Mutating a nanobody against 8-oxo-dGTP diphosphatase

The target is 8-oxo-dGTP diphosphatase from Alphaproteobacteria: MKLNIAIGILRKKNSFLITSRPYPKNYHGYWEFPGGKVEKSEFLIEALYREIYEELSLRINLNKVIYFYSYKIKRGKIFYNLNFFLCFDWIGKIKPMEGQKFVWIKKKNFKNYKILKSNSRIILKLISFPHCH

The starting nanobody, numbered sequentially rather than by an antibody scheme, is: EVQLVESGGGVVQPGGSLRLSCVASRISVSSRIMAWYRQTPGNQRDWLATIFSSGRTEYADSVKGRFTVSRDNAKNTVYLQMNSLRPEDTALYYCRDELGDYWGQGTLVTVSS

The two are predicted to dock like this:
């Protein structure tokens, strides 16, 4: 079984948005980039647009996203394809819709948070590159 | 070049209805993420409604239940049906292709007694 995941790395100046996993979800208290599963009959970019609104009440400007990186992980018999988009512009103000906390953090401060292991590879990629110009 | 042309704005009394149209050229609205926004002077554009390529729709809380987005693929047109209009709905209304960053020129809606 193969699942595609659309994940938004929202950037504001030198900071990135991470959100917490609220109790009672697995790994509550851990942090991740917002995103979710691509649904049937849905393009990857549509899933990104929808998920960021559902989680944060934001409408991202899709023409200013960059398809930044992707990688696959396997859990049991399920293959997850994680697709990461850098997002630089949006309309609205953050309103967490699922009980999550959120924080804007700089690259050097990721180590201060318990990040989901599935997100660790993208953090290394972010740290090793200059700001998206 | 892509063009989006809004029409159907005008003056209406509170509680009234209007239907806005957005005619697209050089894109197919059926394959895009089409949205409606509005703007008052001195403020950011507010998102109102989106129709996805699948036909799924989503609405801002402020208009849910009063506004309906739809499309006619044969006419390459997106609609915004606005019911139970209020004075705070007075604004310049824009159609947008979310994928291509194309905006229309806007159509003015004035809700006043």
């Amino acid at each position: 079984m193969k699942l595609n995941i659309a994940i938004g790395i929202l950037r504001k100046k030198n900071s990135f948005l991470i959100t917490s996993r609220p109790y009672p979800k697995n790994y509550h208290g851990y942090w991740e980039f917002p995103g979710g599963k691509v649904e049937k009959s849905e393009f990857l970019i549509e899933a990104l647009y929808r998920e960021i609104y559902e989680e944060l009440s934001l409408r991202i400007n899709l023409n200013k996203v960059i398809y930044f990186y992707s990688y696959k992980i396997k859990r049991g018999k399920i293959f997850y394809n994680l697709n990461f988009f850098l997002c630089f512009d949006w309309i609205g103000k953050i309103k967490p819709m699922e009980g999550q906390k959120f924080v804007w953090i700089k690259k050097k401060n990721f180590k201060n948070y318990k990040i989901l292991k599935s997100n660790s590879r993208i953090i290394l990629k972010l740290i090793s590159f200059p700001h998206c110009h | 070049e892509v063009q989006l042309v809004e029409s159907g704005g005008g003056v209406v009394q509170p509680g009234g209805s209007l239907r806005l149209s957005c005619v697209a050229s050089r894109i197919s609205v059926s394959s895009r993420i089409m949205a409606w926004y509005r703007q008052t002077p001195g403020n950011q554009r507010d998102w109102l409604a989106t129709i996805f390529s699948s036909g799924r729709t989503e609405y801002a809380d402020s208009v849910k239940g009063r506004f309906t987005v739809s499309r006619d693929n044969a006419k390459n047109t997106v609609y915004l049906q606005m019911n139970s209009l209020r004075p705070e709905d007075t604004a310049l209304y824009y159609c947008r292709d979310e994928l291509g960053d194309y905006w229309g020129q806007g159509t003015l809606v004035t809700v006043s007694s």

Every structure and binding outcome here comes from computation, not from experiment.

The first mutant is L99R, in the binder's CDR3, where the leucine rests against target I45 and L62. With this mutation, the target is predicted to find the nanobody a far looser partner, so the starting design remains the incumbent. No reliable binding mode emerges, probably because a charged side chain suits this hydrophobic patch poorly.

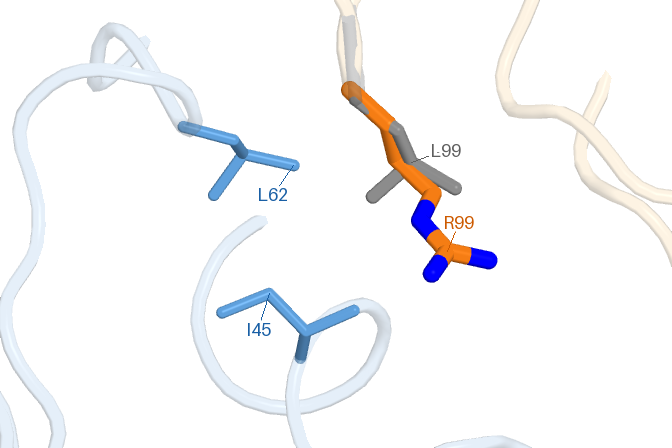
L99R beside target I45 and L62, with the old side chain in gray, the new one in orange and target residues in blue. Dashes in these pictures mark polar contacts in a single prediction; the discussion ignores those that don't recur across predictions.

R96N shortens a CDR3 arginine that hydrogen bonds to target N61. The prediction marks it as strongly affinity-reducing. The complex is too uncertain to read, but asparagine may lack the reach or charge needed here.

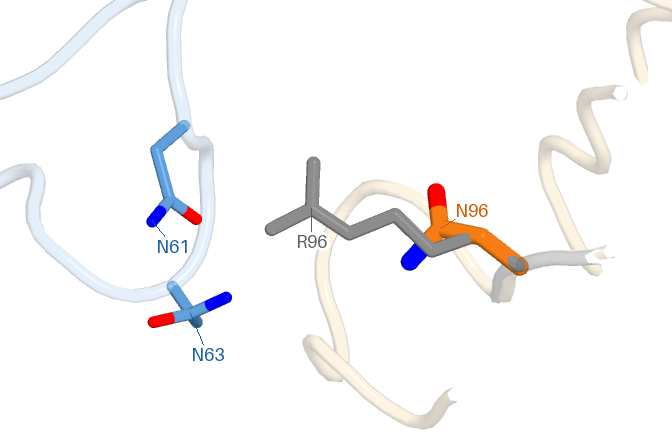
R96N laid onto the incumbent's pose, with target N61 and N63.

L99V+D101E changes both the leucine against target I45 and L62 and a CDR3 aspartate lying against target N63. Relative to the incumbent, modelled binding deteriorates sharply. There are no trustworthy new contacts, and this mutant alone cannot tell us which mutation is responsible.

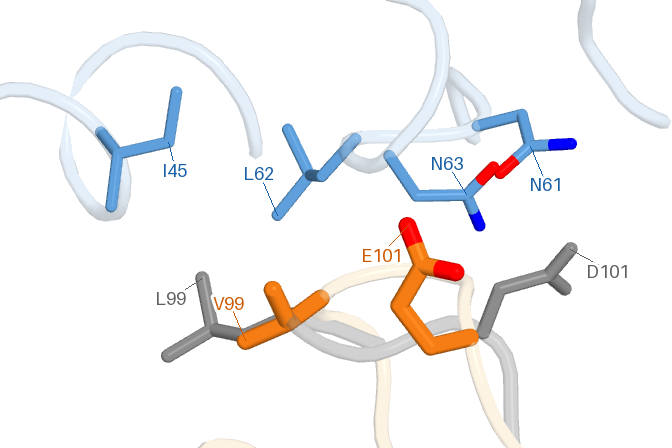
L99V+D101E laid onto the incumbent's pose, with target I45, N61, L62 and N63.

D101Q puts a longer, neutral amide in place of that aspartate beside target N63. The target is expected to hold this mutant much more loosely. Its placement is uncertain, and I suspect the loop depends on aspartate's short reach, perhaps also its charge.

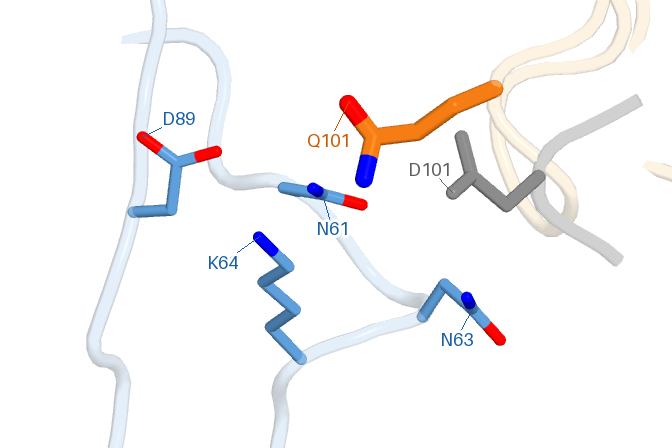
D101Q with target N61, N63, K64 and D89.

In CDR2, S53N replaces a serine that hydrogen bonds to target E46 through both backbone and side chain. It is computed to reduce affinity greatly. No convincing complex forms, possibly because asparagine neither reproduces the hydroxyl's bond nor offers anything in exchange.

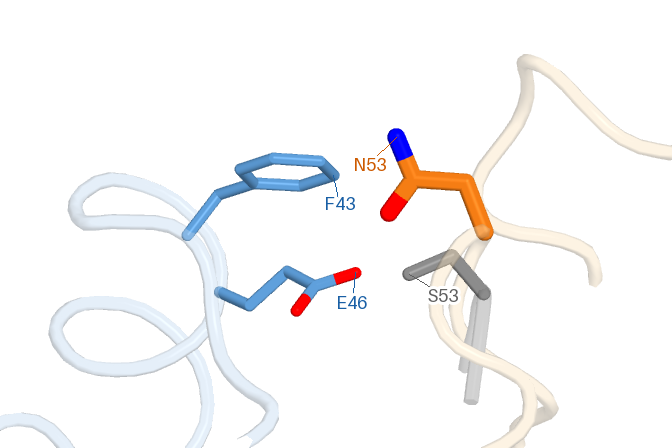
S53N with target F43 and E46.

G100D adds an acidic side chain to a CDR3 glycine that only grazes target N63. Predicted binding falls far below the incumbent's. The docking is unresolved, and so slight a contact does not explain the loss; the loop may need glycine's backbone freedom.

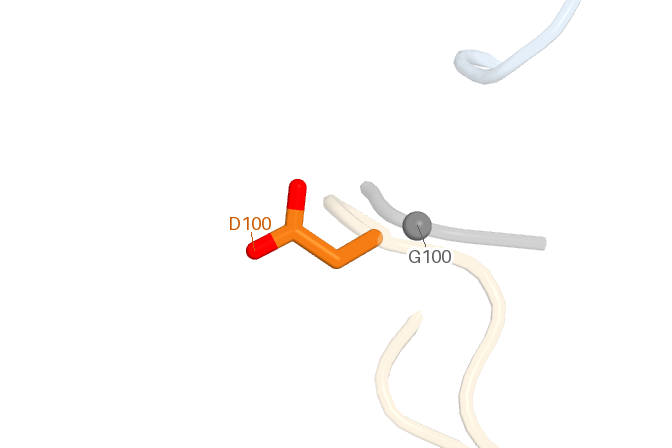
G100D, with no target residue close enough to be drawn.

R56P removes a CDR2 arginine that forms salt bridges with target E39 and E54 while lying against the like-charged target R50. The result is a far weaker predicted partner, with no settled orientation. Proline gives up the salt bridges and constrains the backbone, and either could be the cause.

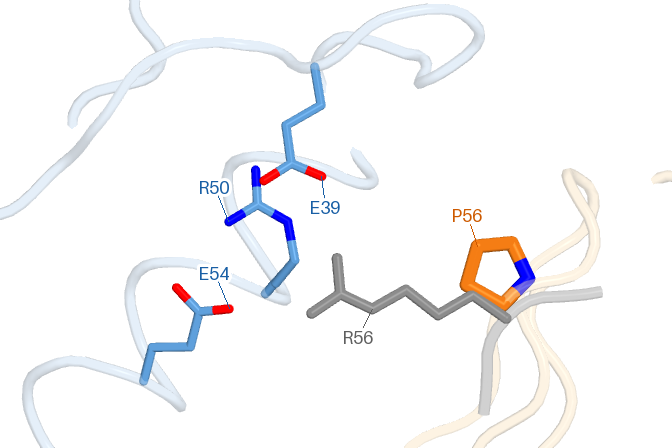
R56P with target E39, R50 and E54.

E58R reverses the charge of a CDR2 glutamate that pairs with target R59 but sits near target E54. The calculation classes it as heavily affinity-reducing. Without a dependable structure, I can only infer that facing target R59 with another positive charge costs more than any attraction to E54 repays.

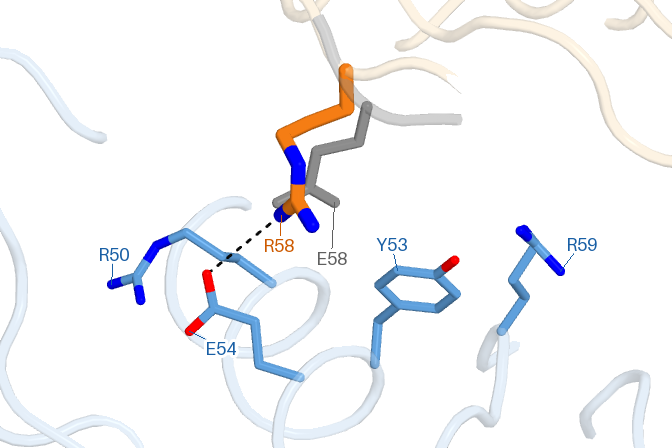
E58R with target R50, Y53, E54 and R59.

Y59F+E98F alters a CDR2 tyrosine that brushes target Y53 and a CDR3 glutamate that leans on and hydrogen bonds to target Y49. Against the incumbent, computed binding drops steeply, and the interface is undefined. Losing the bond to target Y49 is a plausible cause, though the mutations are not tested separately.

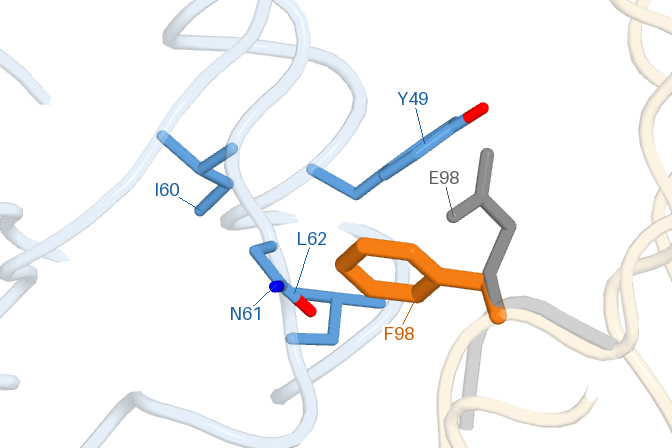
E98F laid onto the incumbent's pose, with target Y49, I60, N61 and L62.

I33P changes a CDR1 isoleucine that sits against target E46 and Y49. With proline here, the target's predicted grip is far looser. The nanobody cannot be placed reliably; lost packing and a missing backbone amide hydrogen could both contribute.

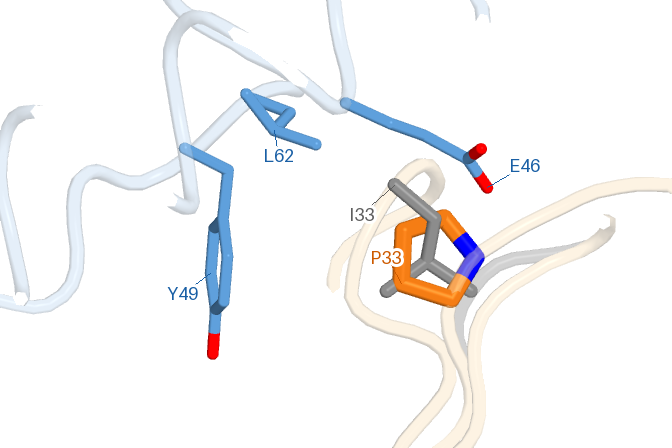
I33P with target E46, Y49 and L62.

L99V, on its own, shortens the leucine that contacts target I45 and L62. It is predicted to enhance affinity and becomes the incumbent. Binder V99 gives up that packing but makes a backbone hydrogen bond to target N63, which suggests that the loop settles more favorably. It also points to D101E as the trouble in L99V+D101E, so charge alone seems insufficient at binder position 101.

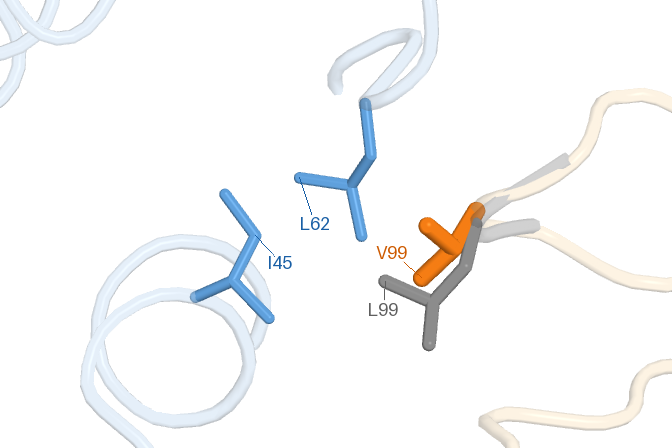
L99V with target I45 and L62.

On the L99V background, F52V+E58Y shrinks the CDR2 phenylalanine lying across target E46, Y49 and R50, and replaces the glutamate paired with target R59. Modelled binding deteriorates badly, leaving no credible arrangement. An aromatic surface and a salt bridge are removed together, and either might account for it.

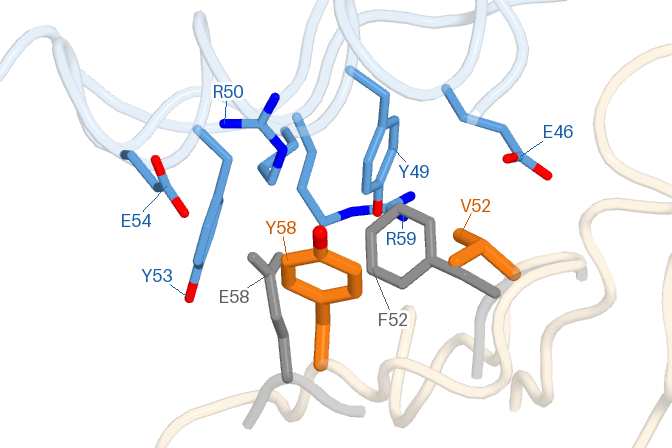
F52V+E58Y with target E46, Y49, R50, Y53, E54 and R59.

G100H puts a ring on the glycine at the edge of target N63. The target is expected to find this a much looser partner than the incumbent. The new contacts cannot be read, but similar losses with aspartate and histidine suggest a problem of space or backbone shape.

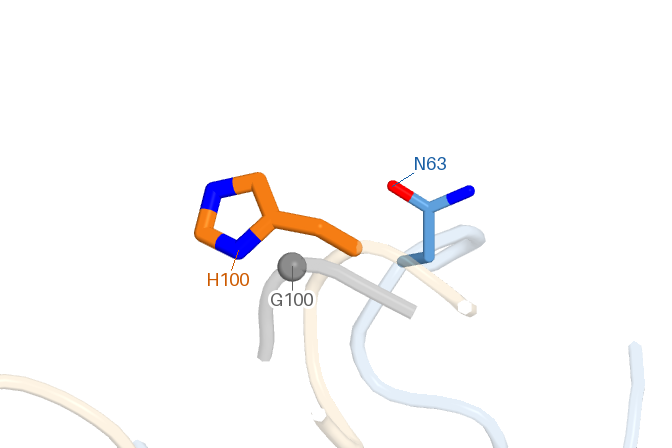
G100H with target N63.

S53F+S54K replaces neighboring CDR2 serines, the first hydrogen bonded to target E46 and the second scarcely reaching target S41. The pair is computed to enhance affinity and joins L99V in the incumbent. Binder F53 keeps the backbone bond to target E46 and lays its ring against F43 and E46, while binder K54 contacts target S41 and F43. Nearby, binder R56 trades its salt bridge with target E39 for one with E42, and binder I33 loses contact with target Y49. New packing around target F43 probably outweighs the lost hydroxyl bond, although neither mutation can be credited alone.

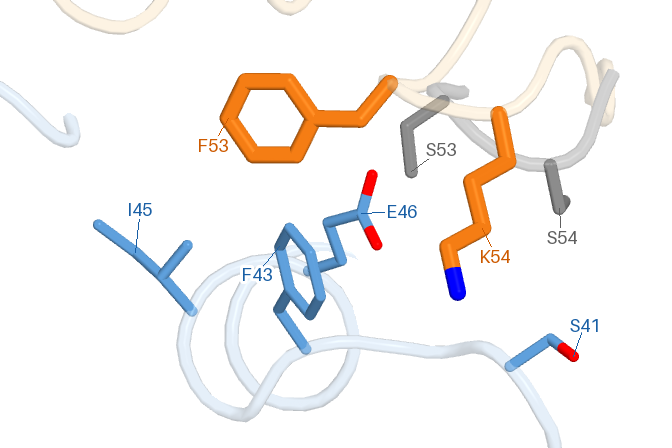
S53F+S54K with target S41, F43, I45 and E46.

V99L restores leucine where the valine makes a backbone hydrogen bond to target N63. Relative to the incumbent, predicted binding improves, and the reversion is carried forward. Binder L99 keeps that bond and also nestles against target L62. The starting leucine lacked the bond, so the preference may have reversed because, with the altered CDR2, leucine can have both interactions.

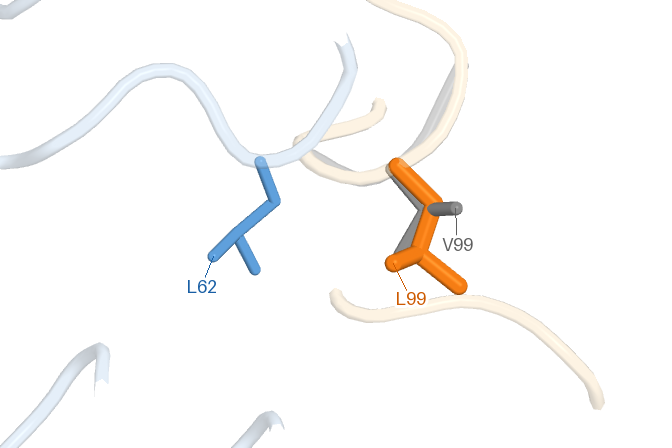
V99L with target L62.

F53Y+G100A adds a hydroxyl to the ring resting on target F43 and E46, and a methyl to the glycine near target N63. Together they make a far looser predicted partner, with no well-defined complex. The other substitutions at binder G100 make me suspect the alanine, but the tyrosine is not cleared.

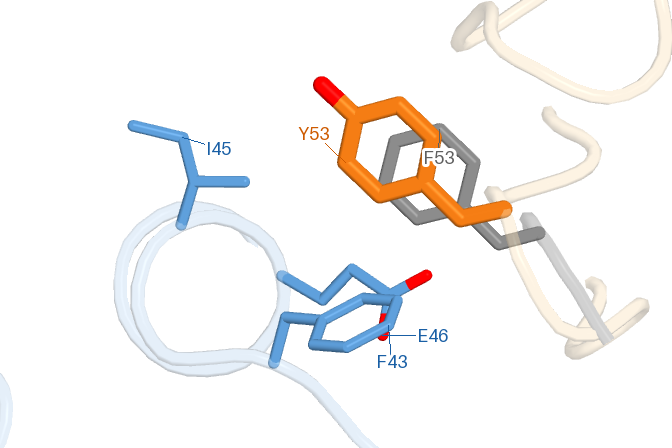
F53Y with target F43, I45 and E46.

R96Q replaces the CDR3 arginine, which in the incumbent only skims target N61 and I91. It registers as a large loss of computed affinity. The mutant's position is unreliable, and those faint contacts do not explain the size of the effect.

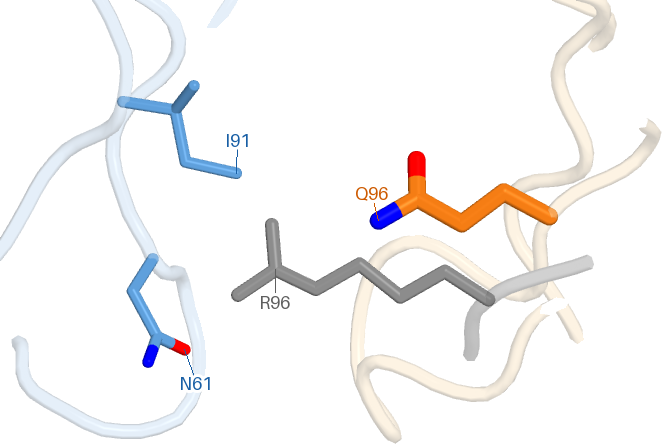
R96Q with target N61 and I91.

R96S puts a small polar residue at the same site, on the fringe of target N61 and I91. Predicted binding deteriorates severely, again without an interpretable interface. Since asparagine, glutamine and serine all fare poorly, arginine's charge or length may help organize CDR3.

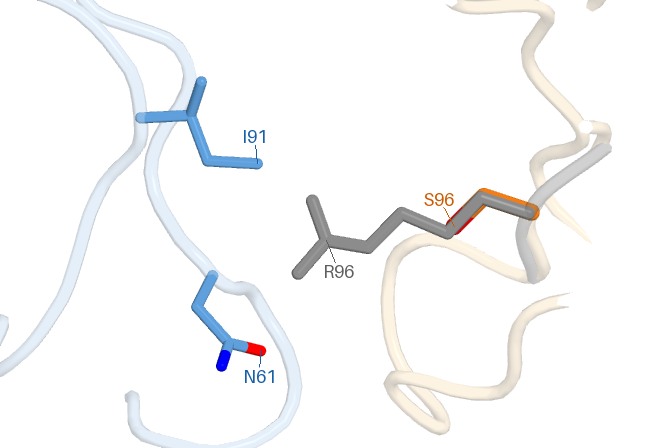
R96S laid onto the incumbent's pose, with target N61 and I91.

The best design differs from the start only by S53F+S54K, since position 99 has returned to leucine. It is predicted to bind far better than the start, through a confidently modelled interface.

Its sequence is: EVQLVESGGGVVQPGGSLRLSCVASRISVSSRIMAWYRQTPGNQRDWLATIFFKGRTEYADSVKGRFTVSRDNAKNTVYLQMNSLRPEDTALYYCRDELGDYWGQGTLVTVSS

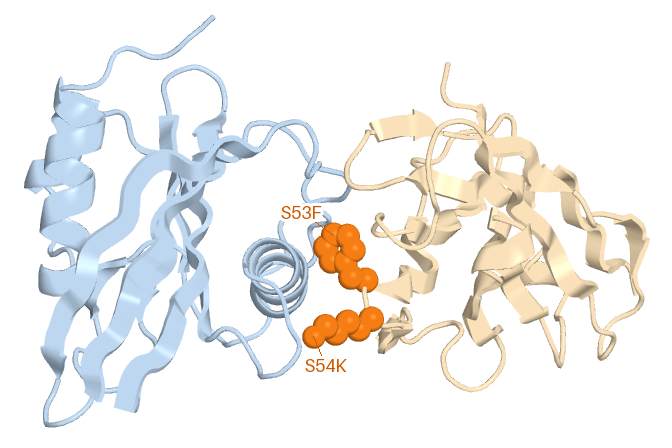
The whole final complex, with the target in pale blue, the binder in pale orange and the S53F+S54K side chains as orange spheres.

Against this target, the predictions favor aromatic packing along the stretch from target F43 to Y53. Binder F52 covers target E46 and Y49, binder F53 and the long K54 side chain meet target F43, and the backbone at binder position 53 bonds to target E46. Binder I33 adds aliphatic contact with E46, while polar T50 and E98 hydrogen bond to target Y49. Charges pair up, binder R56 with target E42 and binder E58 with target R59. The framework contributes aromatics too, though these are untested: W47 against target Y53 and R59, and Y37 and W103 against target I91.

Along target N61 to N63, the predictions favor a CDR3 with arginine at 96, an aliphatic residue at 99 whose backbone bonds to N63, glycine at 100 and a short aspartate at 101, bonded to N61. Leucine or valine at 99 is worth rechecking whenever CDR2 changes. They argue against arginine at binder positions 58 or 99, proline at 33 or 56, asparagine at 53, shorter neutral residues at 96, longer ones at 101, and adding a side chain at 100, however little that glycine seems to touch.